# Mutating a minibinder against ribosomal protein uS8

The binder in this study covers a patch of small ribosomal subunit protein uS8 where a helix ends and runs into a loop. The surface there is mixed, with positively charged arginines, polar amides and nonpolar side chains lying close together.

Target sequence: MTDTISDMLTRIRNASRVQLPVVEVPHSKMKESIAHILKKEGYVGEVVVETAAPKKIKLTLKYEGKRSVIEGLRRVSTPGLRRYVGSTEIPRVRGGLGISVVSTSQGVMTGNQARKSNLGGELICYIW

Starting binder, 83 residues: SEAEVYKFLKDLAERAKKGENVYKDLMKVADAMVEEGVAKDEDEALQFILALFQGGDPEDVFDDPELVKAYKRALRKMQKAAQ

Computed backbone of the complex, before any changes:
């Protein structure tokens, strides 16, 4: 596995497709940051970081009836082709109805937060 | 075999109803469905698994009529092989 963030997004997508209540991913600081953004933006419910080895992140998926609250996820910057953007180049996702995640010198944040702070960085993924 | 895939799917549905964490086993079954030719790819396999978990009419699960046809064909094939 060479792109562990892509693995996290794939597990979320697959679990949502079959309406599983929880998804587990192996822990990393980047994955934890993404998970907290998903919670703050209302895409997932609870985020639990288990400290016992092997360390895991558990995310509670949200559904509205038969529909997943998360409609889609896309990995942008990958180890094989990194994608960096300035603050003015951060794209709007689904006309503003989705979010982007940017890794900046000030931390991992949404594209909106990065734009407001005049920060560019690595464009990690989109969620909508 | 197609019969083994069908048996695993029925077991998986029962375990999921009981609240078990079935993600790893679910992905193994999805891969087997592709390998046996029951589903064309992993995405189709997952959609078929969703339909099996819900148990109702596939027309209520899928908007795409071609996916409904593919599901019905796959289900009949697996059920016949399991007899």
């Amino acid at each position: 596995m060479t792109d562990t963030i892509s693995d996290m997004l794939t597990r979320i997508r697959n679990a949502s497709r079959v309406q599983l209540p929880v998804v587990e991913v192996p822990h990393s600081k980047m994955k934890e940051s993404i998970a907290h953004i998903l919670k703050k933006e209302g895409y997932v419910g609870e985020v639990v970081v288990e400290t016992a080895a092997p360390k895991k992140i558990k995310l509670t998926l949200k559904y509205e009836g038969k529909r997943s609250v998360i409609e889609g996820l896309r990995r942008v910057s990958t180890p094989g082709l990194r994608r960096y953007v300035g603050s003015t180049e951060i794209p709007r996702v689904r006309g503003g109805l989705g979010i982007s995640v940017v890794s900046t010198s000030q931390g991992v944040m949404t594209g909106n937060q990065a734009r407001k702070s005049n920060l560019g960085g690595e464009l990690i993924c989109y969620i909508w | 075999s197609e019969a083994e895939v069908y048996k695993f799917l029925k077991d998986l549905a029962e375990r999921a109803k009981k609240g078990e964490n079935v993600y790893k086993d679910l992905m193994k079954v999805a891969d087997a469905m592709v390998e046996e030719g029951v589903a064309k790819d992993e995405d189709e396999a997952l959609q078929f698994i969703l339909a099996l978990f819900q148990g109702g009419d596939p027309e209520d699960v899928f908007d795409d009529p071609e996916l409904v046809k593919a599901y019905k064909r796959a289900l009949r094939k697996m059920q016949k092989a399991a007899q």

The starting design meets the target with its second and third helices. From helix 2, Y23 rests against target R11, N14 and L20, while L26 touches target V18 and M27 touches target N14. From helix 3, L46, I49 and L50 gather around target V18, and D43 forms a salt bridge with target R17.

All mutations are in the binder. Each mutant is made from, and compared with, the working design, which is the best sequence up to that point. The structures and the effects judged from their interfaces are all computed predictions, not measurements.

## Mutant 1: G19->Y

With G19->Y, the modelled interaction gets weaker. The glycine lies in a binder loop without any steady hold on the target, and the tyrosine mutant cannot be placed reliably, so contacts do not explain the result. The starting sequence remains the working design.

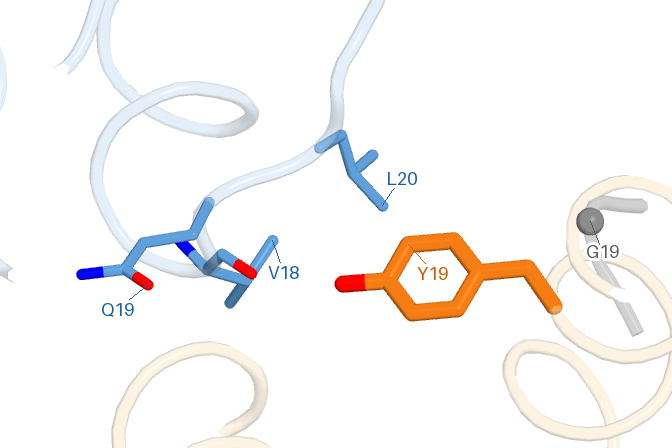
G19->Y is laid onto the earlier design's pose near target V18, Q19 and L20, with the old side chain gray, the new one orange and target residues blue. In every panel, a dashed line is a polar contact in that particular model; the text counts only contacts that most of the models share.

## Mutant 2: Q47->D

Q47->D, in helix 3, is expected to help greatly. The neutral glutamine has no consistent partner, whereas the negatively charged aspartate forms a salt bridge with target R17. Binder D43 and L46 now also lie against that arginine, and D43 adds a backbone hydrogen bond to it, although binder Y23 loses touch with target L20.

Arginine has a broad charged tip that can engage several acids, and a hydrocarbon stem that suits leucine. The gain probably comes from satisfying both parts. D47 is carried forward.

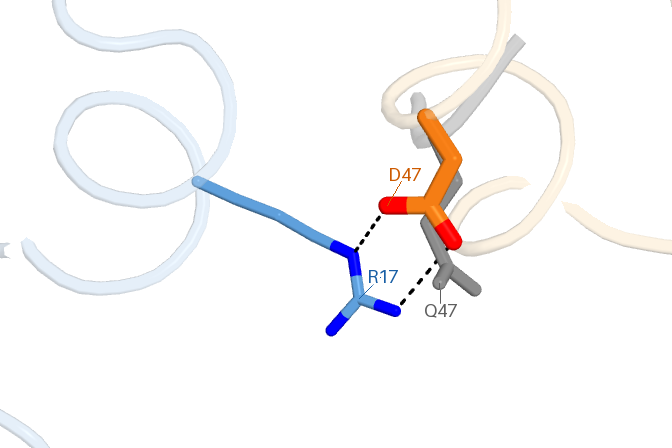
Q47->D is shown with target R17.

## Mutant 3: K24->D

The modelled interaction gets stronger with K24->D, a charge reversal in helix 2. The lysine makes no lasting contact, and the aspartate only grazes target R11. Because charges act over a distance, a plausible reason is that repulsion from this arginine gives way to attraction. D24 joins the working design.

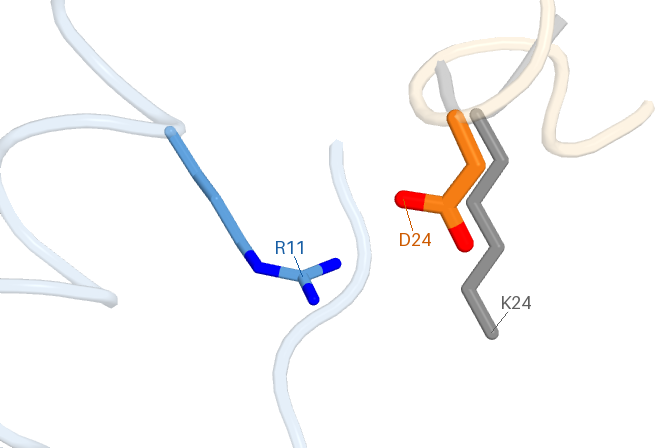
K24->D is shown with target R11.

## Mutant 4: L26->F and D47->T

Together, L26->F and D47->T are expected to hurt badly. In helix 2, phenylalanine meets target V18 and L20 just as the leucine does. In helix 3, the uncharged threonine gives up the salt bridge to target R17, and binder D43 no longer nestles against that residue. These losses make position 47 the likelier cause, though the mutations are not tested separately. Neither is kept.

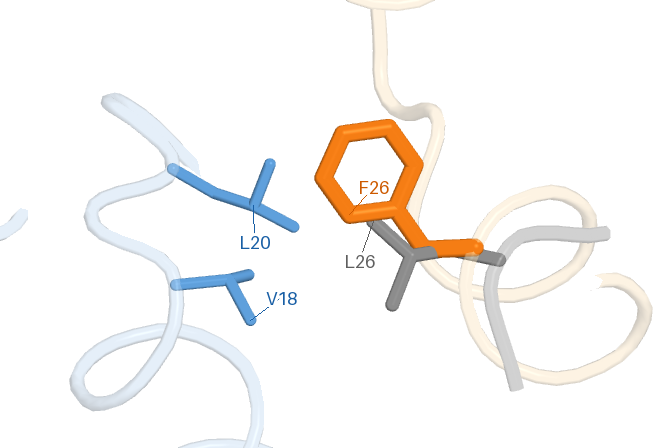
L26->F is shown with target V18 and L20.

## Mutant 5: D25->E

D25->E leaves the modelled interaction essentially unchanged. Neither acid at this helix 2 position makes steady contact with the target, and the charge is the same, so the extra methylene presumably has little to affect. The working design retains D25.

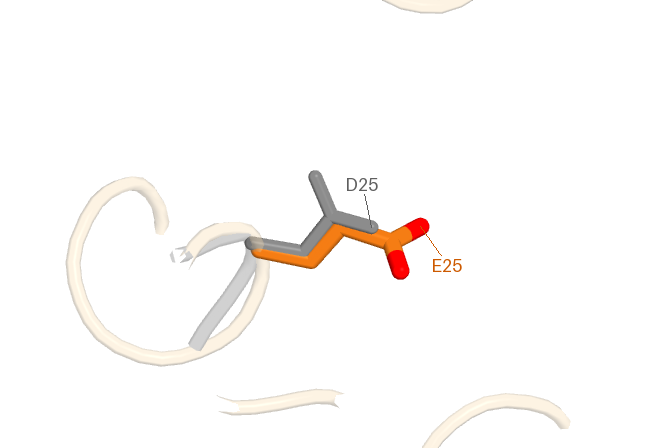
D25->E is shown with no target residue close enough to draw.

## Mutant 6: D47->E

D47->E makes the modelled interaction weaker. Glutamate preserves the salt bridge with target R17, but binder L46 loses its contact with the arginine. The longer acid may hold R17 in a less favorable position, which suggests that reach matters here as well as charge. Aspartate stays.

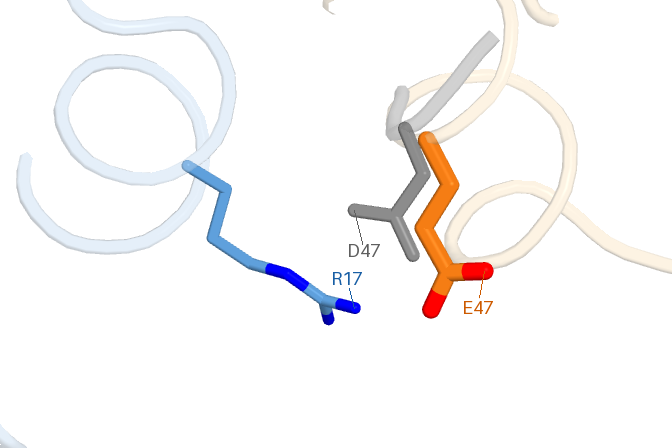
D47->E is shown with target R17.

## Mutant 7: L46->R and D47->A

Combining L46->R with D47->A makes the modelled interaction much weaker. In the working design, L46 lies across target N14, R17 and V18, and D47 pairs with R17. The mutant has no dependable placement. It puts a positive charge beside the target arginine while removing an acid, and either change could be costly. Both are discarded.

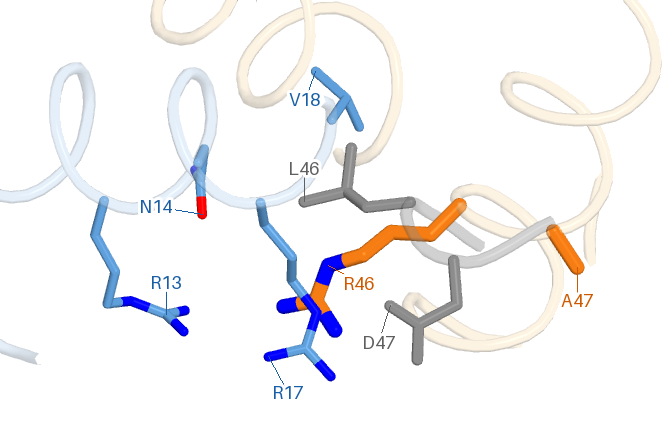
L46->R and D47->A are laid onto the earlier design's pose beside target R13, N14, R17 and V18.

## Mutant 8: G19->Y and F48->Y

The pair G19->Y and F48->Y is expected to help. In the current working design, G19 just brushes target V22 and K58. Y19 settles against target P21 and V22, nonpolar partners that suit an aromatic ring, and makes a backbone hydrogen bond to target K58. Position 48, in helix 3, has no steady target contact before or after.

Elsewhere, binder N21 gains a hydrogen bond to the backbone of target E24, binder Y23 reaches target V23, and binder D24 forms a salt bridge with target R11. The backbone hydrogen bond between binder D43 and target R17 is lost.

The contacts point toward Y19, yet G19->Y alone is expected to hurt in the starting sequence. The difference could come from the aspartates added since, from Y48, or from both, so neither tyrosine can take sole credit. Both enter the working design.

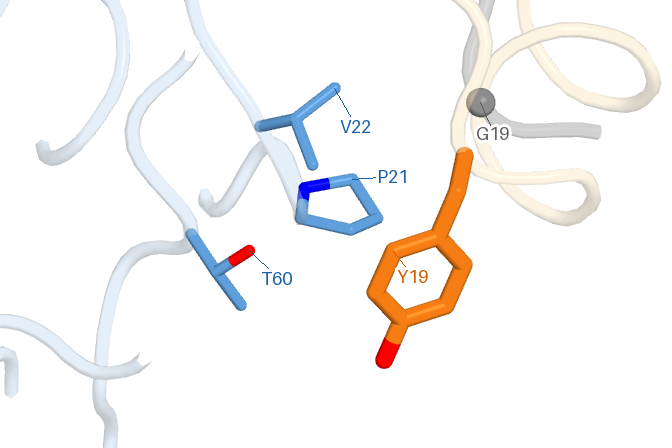
G19->Y is shown with target P21, V22 and T60.

## Mutant 9: D43->W

D43->W, in helix 3, is expected to hurt. The aspartate both touches target R17 and pairs with its charge. Tryptophan lies against target R13 and R17 but cannot form a salt bridge. A bulky neutral ring seems to suit this positive patch less well than a small acid, and D43 is retained.

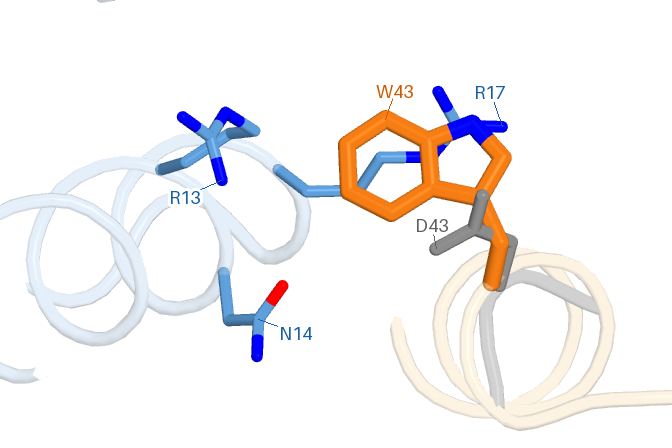
D43->W is shown with target R13, N14 and R17.

## Mutant 10: Y23->N

After Y23->N, the modelled interaction is far weaker. This helix 2 tyrosine spans target R11, N14 and V23 and forms a hydrogen bond with N14. With asparagine, the binder's position becomes uncertain. Asparagine can also make hydrogen bonds, but it probably lacks the reach and surface of the ring. The working design keeps Y23.

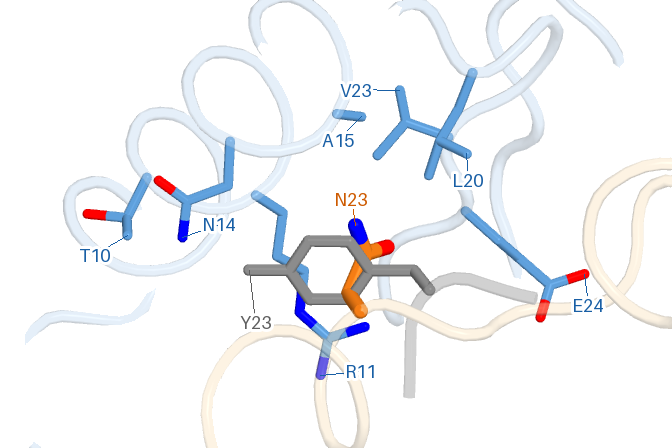
Y23->N is shown among target residues including R11, N14 and V23.

## Mutant 11: L46->R and D47->E

L46->R with D47->E is expected to hurt severely. No trustworthy arrangement emerges to replace the leucine's contacts with target N14, R17 and V18 or the aspartate's salt bridge to R17. D47->E alone costs less in mutant 6, which suggests that arginine at position 46 adds damage even with an acid next to it, although the background sequences differ. The pair is set aside.

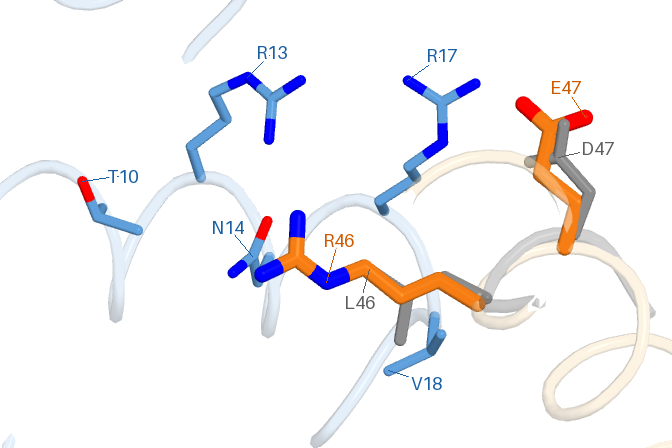
L46->R and D47->E are laid onto the earlier design's pose near target residues including N14, R17 and V18.

## Mutant 12: N21->D and D47->E

The modelled interaction gets much weaker with N21->D and D47->E. Binder N21, in the loop, rests against target E24 and hydrogen bonds to its backbone, while binder D47 pairs with target R17. The mutant cannot be positioned with confidence. Aspartate at position 21 lacks the amide's hydrogen bond donor and may repel E24, but D47->E probably shares the blame. Neither is carried forward.

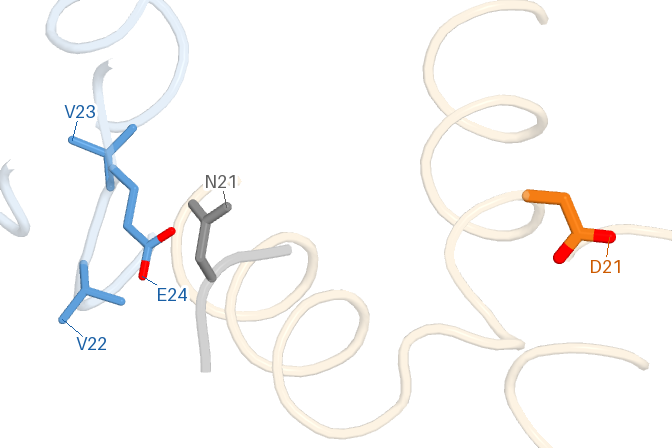
N21->D is laid onto the earlier design's pose beside target V22, V23 and E24.

## Mutant 13: D43->E

With D43->E, the modelled interaction stays about the same. Glutamate still lies against target R17, though the salt bridge disappears. Loss of that bridge is therefore unlikely to explain the tryptophan result by itself; negative charge or modest size may matter more. The working design is unchanged.

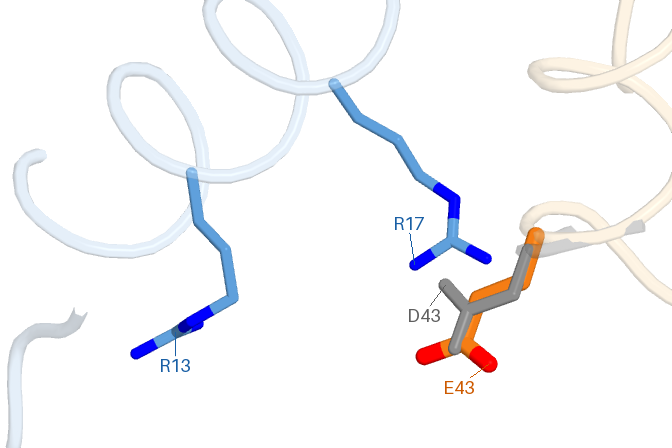
D43->E is shown with target R13 and R17.

## Mutant 14: F53->P

F53->P is expected to hurt a great deal. The phenylalanine makes a nonpolar contact with target L20 from helix 3, and the proline mutant yields no reliable complex. Proline removes the aromatic ring and also lacks the backbone NH used in helical hydrogen bonding, so lost contact and a distorted helix are both possible causes. F53 stays.

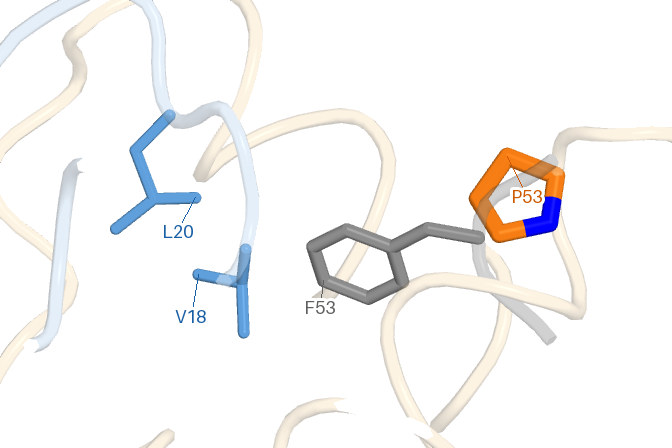
F53->P is laid onto the earlier design's pose near target V18 and L20.

## Mutant 15: Y23->A

Y23->A makes the modelled interaction far weaker. The mutant has no well-defined placement, and a methyl group is unlikely to replace the tyrosine's contacts with target R11, N14 and V23. Since a polar and a nonpolar smaller residue both fare poorly, the large ring probably matters, though its role is not separated from that of the hydroxyl. Tyrosine is retained.

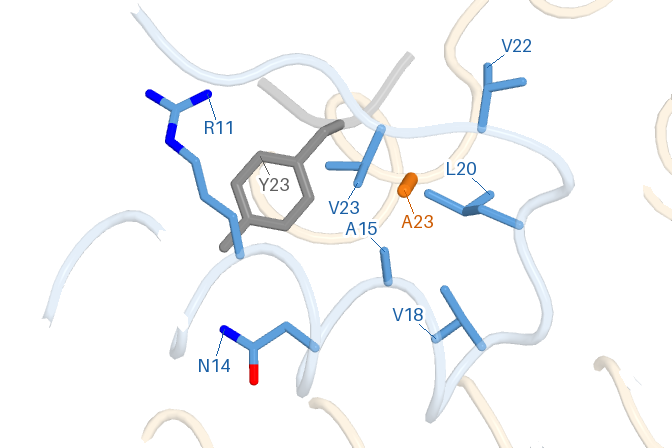
Y23->A is laid onto the earlier design's pose among target residues including R11, N14 and V23.

## Mutant 16: N21->E

N21->E is expected to hurt sharply. Where asparagine touches target E24 and bonds to its backbone, glutamate leaves the binding geometry unresolved. This mutation is made alone, so the cost belongs to position 21. As with aspartate, a missing donor and repulsion from E24 are reasonable explanations. N21 is kept.

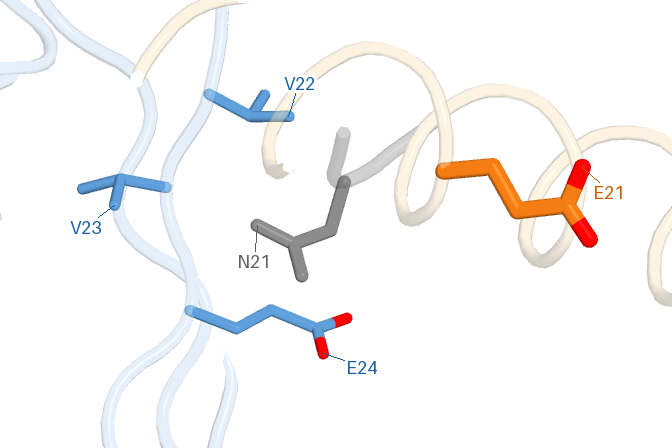
N21->E is laid onto the earlier design's pose beside target V22, V23 and E24.

## The final design

Mutant 8 is the best of the series, carrying G19->Y, K24->D, Q47->D and F48->Y. Its modelled interaction is much stronger than that of the starting design, and its interface is predicted with confidence.

Final sequence: SEAEVYKFLKDLAERAKKYENVYDDLMKVADAMVEEGVAKDEDEALDYILALFQGGDPEDVFDDPELVKAYKRALRKMQKAAQ

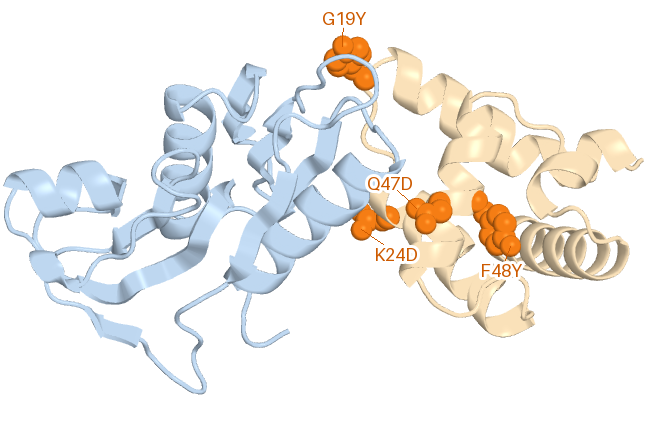
The whole final complex is shown with the target pale blue, the binder pale orange and the side chains that differ from the start as orange spheres.

## What uS8 wants from a binder

The predictions favor a nonpolar center flanked by acids. Binder V22, L26, L46, L50 and F53 together cover target V18 and L20. Target R17 is best served by aspartate at binder position 47, leucine at 46 and either acid at 43, while target R11 favors aspartate over lysine at 24.

They also favor tyrosine at binder position 23, against target R11, N14 and V23, and a neutral asparagine at 21, facing the backbone of target E24. Binder Y19 extends the interface over target P21 and V22, but is supported only in combination with binder D24, D47 and Y48.

The binder changes to avoid, on these predictions, are an acid at 21, a small residue at 23, tryptophan at 43, a longer acid at 47 and proline at 53. Arginine at 46 and neutral residues at 47 also look unfavorable, although much of that evidence comes from paired mutations.